A phenylalanine sits on a strand of elongation factor P from Candidatus Berkelbacteria, just past a short loop that ends in an aspartate. Together with a tyrosine, a leucine and a methionine on nearby strands, it forms the site for a 70-residue helical minibinder. All structures and binding effects described here come from prediction, and none from a laboratory test.

The target sequence is: MLNIAQLKVGTKFEYKDEPWIVLESNHLKLGRGGGIQQLKIKNLLNGKIVNQNIKGNEKFEEADIQTKNIQFLYTSNDESFFMDCADFEQFIIKTDLIENKLKFIKSEQNVSGVFYQDKLIEINLPDKVTMKVIGAETGLKGDRQSAGTKPVTIETGAIIQAPLFIKKDDLIVINTQNGTYSERKK

The starting binder is: SRRRRFQREIERLRRQYQEAQAAARPIFAELFGVGPGGEFNQAQASLLNRYLFERFRPERREVRRRARRQ

Every target residue we meet is numbered 72 or higher, so lower numbers belong to the binder. The binder's first helix leans on that phenylalanine, F88, and on D87, while its second runs across L73, Y74 and M83. Each step modifies the baseline, the best design so far.

We begin with Q to R at position 42, where the glutamine rests on target F72 and hydrogen-bonds to the backbone of L102. At a quick pass, the prediction seems binding-neutral, so the baseline stands. The arginine keeps the L102 bond, adds one to the I105 backbone and lies against T156, but gives up F72, apparently an even trade.

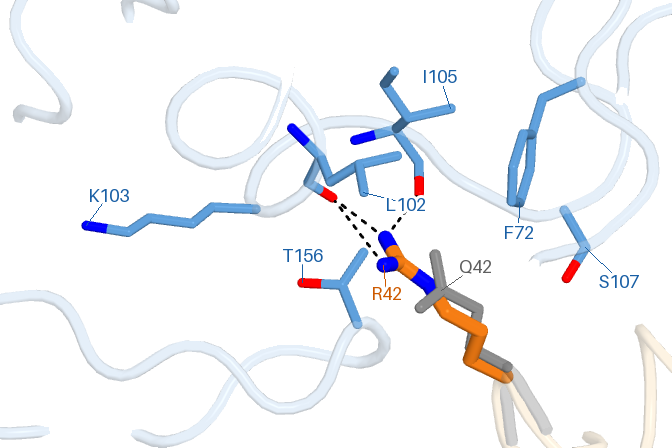
Q to R at position 42 near target F72, L102, I105 and T156, with the old side chain gray, the new one orange and the target's residues blue. Here and below, any dashes link polar atoms that lie close in one sampled model; a bond that most other predictions lack is treated as absent in the text.

Next is S to D at position 46, whose serine sits against target Y74. Relative to the baseline, the predicted association weakens, and the binder cannot be placed with confidence. Perhaps a carboxylate is costly to shield from water in this particular arrangement, but there are no reliable contacts to check.

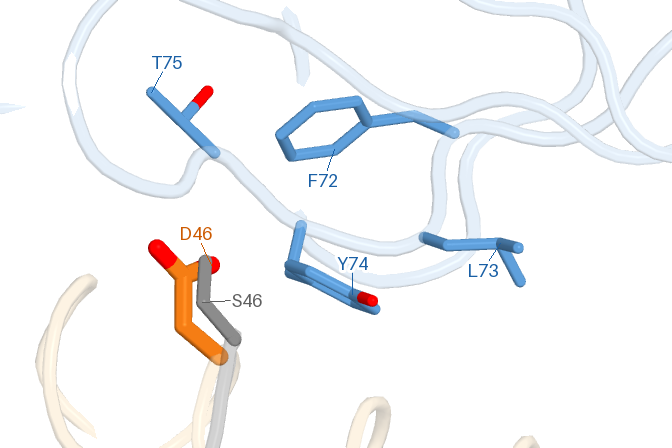
S to D at position 46, beside target Y74 and T75.

The same serine on Y74 is then changed another way, S to R at position 46. With arginine in place, the binder is predicted to underperform the baseline, and its placement is again uncertain. Since both charges fare poorly, the original interface may simply leave little room here.

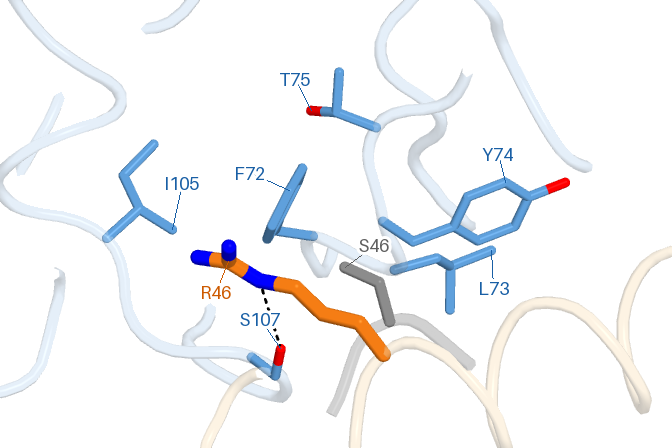
S to R at position 46, near target Y74, T75 and S107.

The next step combines N to V at position 49, F to L at position 53 and R to K at position 57. N49 lies on target L73 and bonds to its backbone, F53 covers L73, M83 and Q90, and R57 only grazes Q90. On a first look, the set seems to hurt predicted binding, and no dependable complex emerges. Losing both a backbone bond and a central ring could explain it, though the changes cannot be separated.

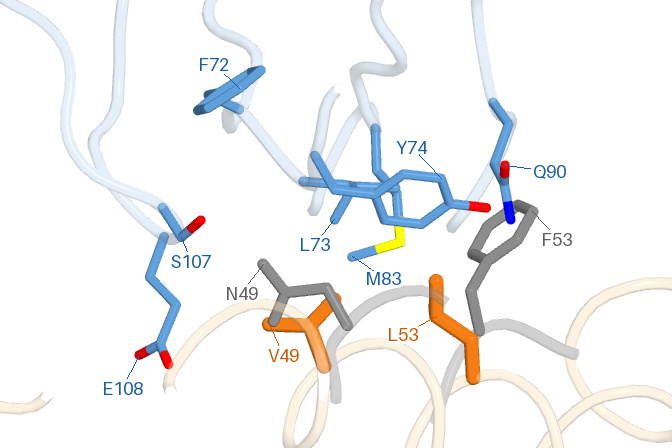
N to V at position 49 and F to L at position 53, around target L73, M83 and Q90.

Now come F to L at position 6, L to F at position 13 and R to A at position 50. F6 brushes target D87, L13 rests on F88, and R50 lies along Y74 while hydrogen-bonding to S76. The computed association is weaker than the baseline's, with no trustworthy placement. Alanine can supply neither of the arginine's interactions, but the first-helix changes may also contribute.

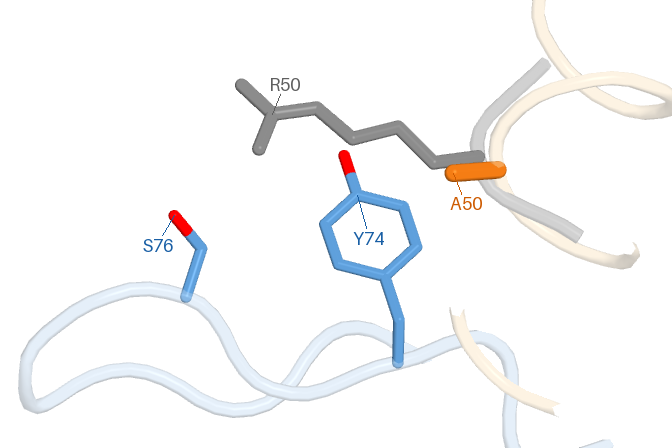
R to A at position 50, beside target Y74 and S76.

L to A at position 13, R to S at position 50 and F to T at position 53 alter the residues touching target F88, Y74 and the L73–M83 patch, respectively. This binder is expected to fall short of the baseline, and its position on the target is unresolved. Each replacement is smaller, so too little surface probably remains to cover the site.

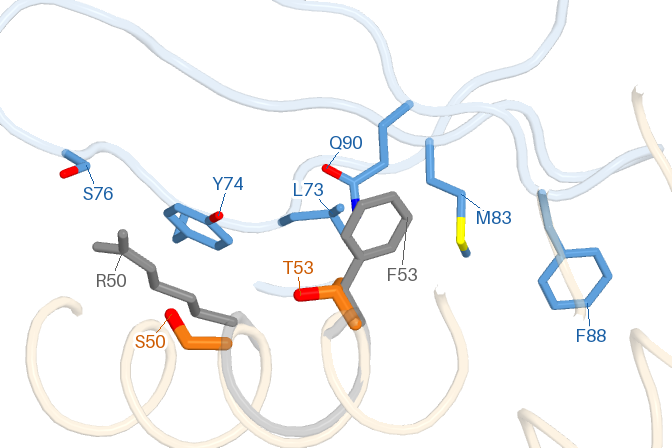
R to S at position 50 and F to T at position 53, near target L73, Y74, S76 and M83.

We then have R to H at position 50, F to V at position 53 and R to M at position 64. R50 and F53 hold Y74, S76 and the L73–M83 patch as before, and R64 bonds to the backbone of target D87. The changes seem to hurt modelled binding, again leaving no credible complex. Methionine cannot donate that bond, and the other replacements have less reach, any of which might matter.

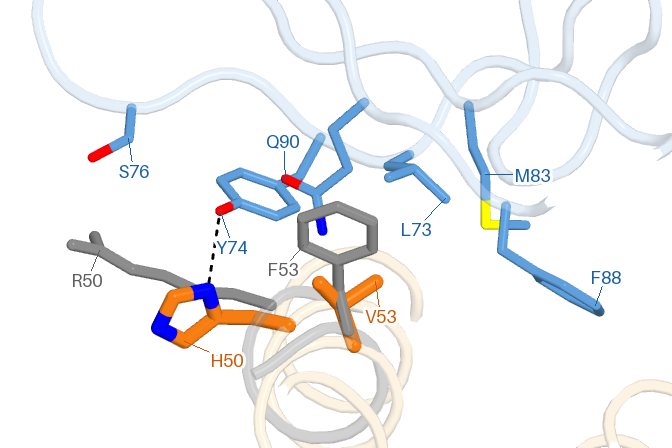
R to H at position 50 and F to V at position 53, near target Y74, S76, M83 and Q90.

The following step makes N to F at position 49, F to W at position 53 and R to Q at position 60. The old residues touch target L73, the L73–M83–Q90 surface and F88, respectively. Relative to the baseline, the predicted association strengthens, and all three changes are carried forward.

F49 now meets L73, S107 and E108, W53 covers L73, Y74 and Q90, and Q60 lies on F88 and E89. Binder Y17 picks up M83, while Q42 loses its hold on F72 and L102, and S46 eases off Y74. Broader rings plausibly cover the strands better, though no single change can take the credit.

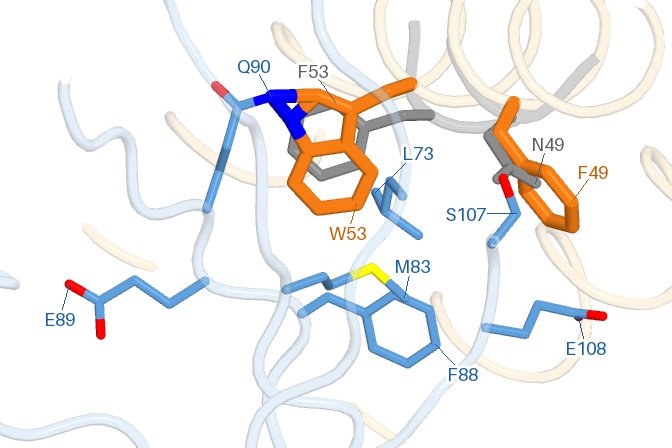
N to F at position 49 and F to W at position 53, with target L73, M83, Q90, S107 and E108.

From there we try A to R at position 45, W to H at position 53 and Q to A at position 60. A45 skims target S107, W53 spans L73, Y74 and Q90, and Q60 contacts F88 and E89. With these in place, the binder is predicted to trail the baseline. R45 reaches S107 and forms a salt bridge with E155, and H53 keeps the tryptophan's partners while bonding to Q90, but A60 hardly reaches F88. The new polar interactions apparently do not repay the lost packing surface.

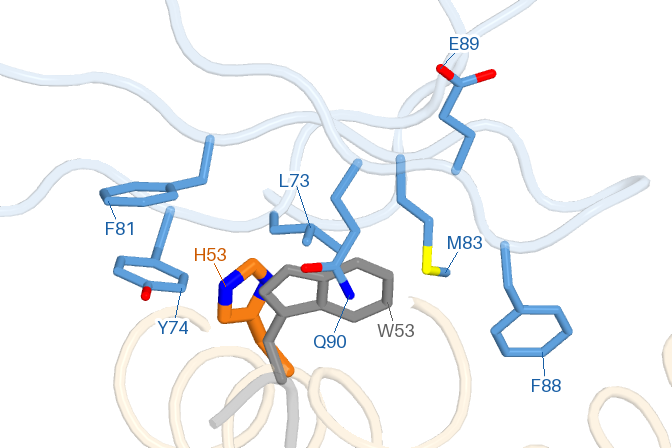
W to H at position 53, among target L73, Y74 and Q90.

Next are Q to R at position 42, S to D at position 46 and A to Y at position 67. In this baseline Q42 only brushes the target around F72 and I105, S46 grazes Y74 and S107, and A67 has no stable contact. The combination seems to help predicted binding and becomes the baseline.

R42 bonds to the L102 and I105 backbones, and D46 nestles against Y74 and T75, bonding to the T75 backbone. Y67 finds no lasting partner. Elsewhere, F49 shifts from L73 to Y74, F56 meets F88 and R57 bonds to Y74, while R14 loses a bond to the A86 backbone and Y17 leaves M83. On their own in the starting design, R42 was neutral and D46 unfavorable. The intervening changes may have made room for the aspartate, or the present changes may depend on each other.

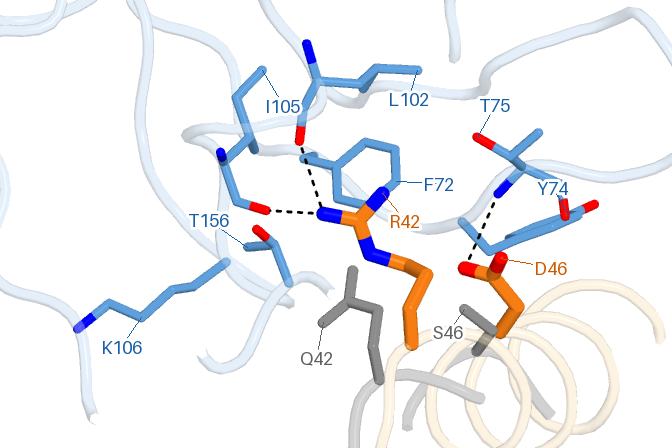
Q to R at position 42 and S to D at position 46, with target Y74, T75, L102 and I105.

F to A at position 56 changes a residue that lies against target F88. The computed association strengthens relative to the baseline, and the alanine is kept. A56 makes no persistent contact, but binder L13 now rests on F88 and R64 on D87. This lone change suggests that the ring was crowding F88 and keeping its neighbors from settling.

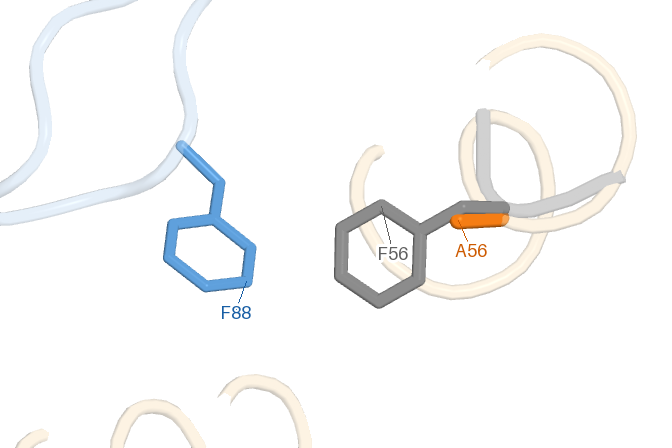
F to A at position 56, beside target F88.

We move to F to K at position 49, R to Y at position 50 and R to W at position 64. F49 touches target Y74, S107 and E108, R50 holds Y74 and S76, and R64 lies across D87, F88 and E89. The resulting binder is predicted to underperform the baseline by a wide margin.

K49 stays on Y74 and bonds to S107 and the L73 backbone, Y50 keeps Y74 without the S76 bond, and W64 retains its predecessor's partners and bonds to the D87 backbone. R57 no longer lies against Q90. Contacts remain plentiful and do not readily explain so large a drop, though losing the ring at 49 or the charge between D87 and E89 could contribute.

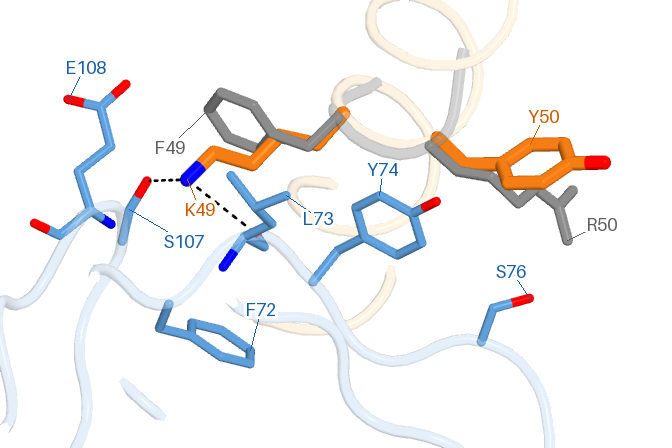
F to K at position 49 and R to Y at position 50, near target L73, Y74, S76 and S107.

Then come Q to K at position 21, A to S at position 45 and R to K at position 50. Q21 and A45 lightly touch target E108 and S107, respectively, and R50 engages Y74 and S76. The set looks binding-neutral in the prediction and is not kept. K21 forms a salt bridge with E108, S45 bonds to S107, and K50 lies on Y74 and S76 without the hydrogen bond. Polar pairs at the rim probably gain little over their interactions with water.

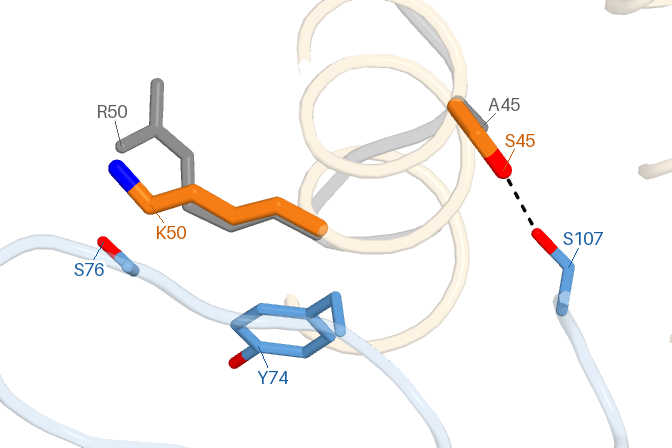
A to S at position 45 and R to K at position 50, with target Y74, S76 and S107.

Another step takes R to K at position 50, R to K at position 64 and R to E at position 68. R50 is on target Y74 and S76, R64 spans D87 to E89, and R68 has no regular partner. The predicted association is essentially unaltered, so the baseline stays. K50 again lies on Y74 and S76, K64 trades packing on D87 and F88 for salt bridges with D87 and E89, and E68 stays free. A long, positive side chain seems sufficient at both 50 and 64.

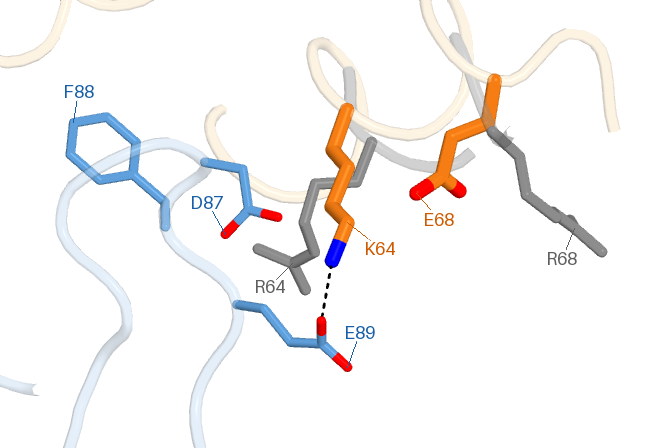
R to K at position 64 and R to E at position 68, with target D87, F88 and E89.

Now we take R to H at position 42, F to M at position 49 and R to I at position 57. R42 bonds to the target backbone at L102 and I105, F49 covers Y74, S107 and E108, and R57 bonds to Y74 and Q90. This binder is expected to fall far below the baseline. H42 only lies against T156, M49 touches L73 and E108, and I57 loses steady contact. D46 also slips off T75, and R64 off D87, which suggests that the whole helix loosens.

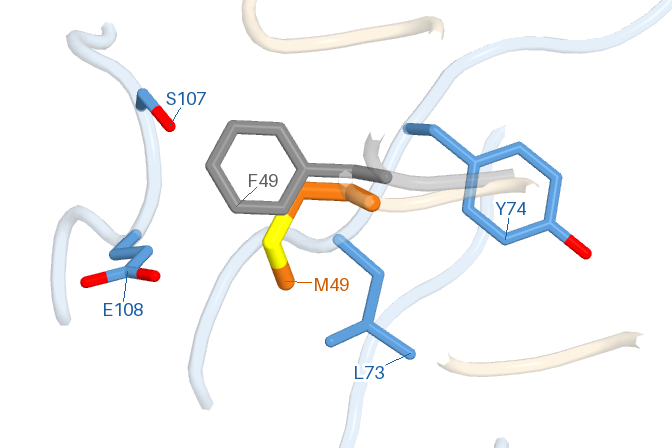
F to M at position 49, among target L73, Y74, S107 and E108.

D to I at position 46 replaces the aspartate that sits on target Y74 and T75 and bonds to the T75 backbone. The change seems to hurt predicted binding severely. Isoleucine makes only glancing contact with either residue. It cannot accept a hydrogen bond and its branched shape may fit poorly, so in this arrangement the aspartate appears to be an important anchor.

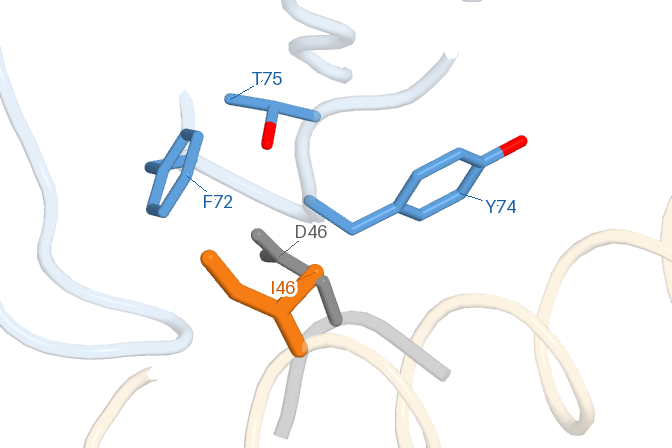
D to I at position 46, beside target Y74 and T75.

The best design is therefore the one reached with F to A at position 56. It carries R42, D46, F49, W53, A56, Q60 and Y67, is predicted to bind far better than the start, and has a confidently modelled interface.

Its sequence is: SRRRRFQREIERLRRQYQEAQAAARPIFAELFGVGPGGEFNRAQADLLFRYLWERARPEQREVRRRYRRQ

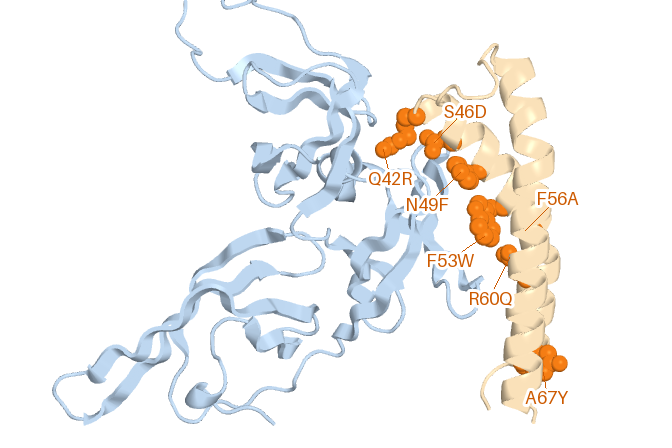
The final complex, with the target pale blue, the binder pale orange and the side chains that differ from the start as orange spheres.

For this target, the predictions favor broad aromatic rings at binder positions 49 and 53, covering target L73, Y74 and M83 and reaching toward S107 and E108. Around them they favor long hydrogen-bond donors: R42 for the L102 and I105 backbones, and R57 for Y74 and Q90. Arginine or lysine suits position 50, along Y74 and S76, and position 64, between D87 and E89. Aspartate at 46 anchors the T75 backbone, though it helps only in the remodelled interface. Target D87 and F88 are covered by F6, I10, L13, R14 and Q60, with a small residue at 56 leaving them room.

The predictions argue against bulk at 56 and isoleucine at 46. They also disfavor smaller or non-aromatic replacements for the central rings, although that evidence comes from combined changes. Extra polar contacts at the rim bring no evident predicted gain.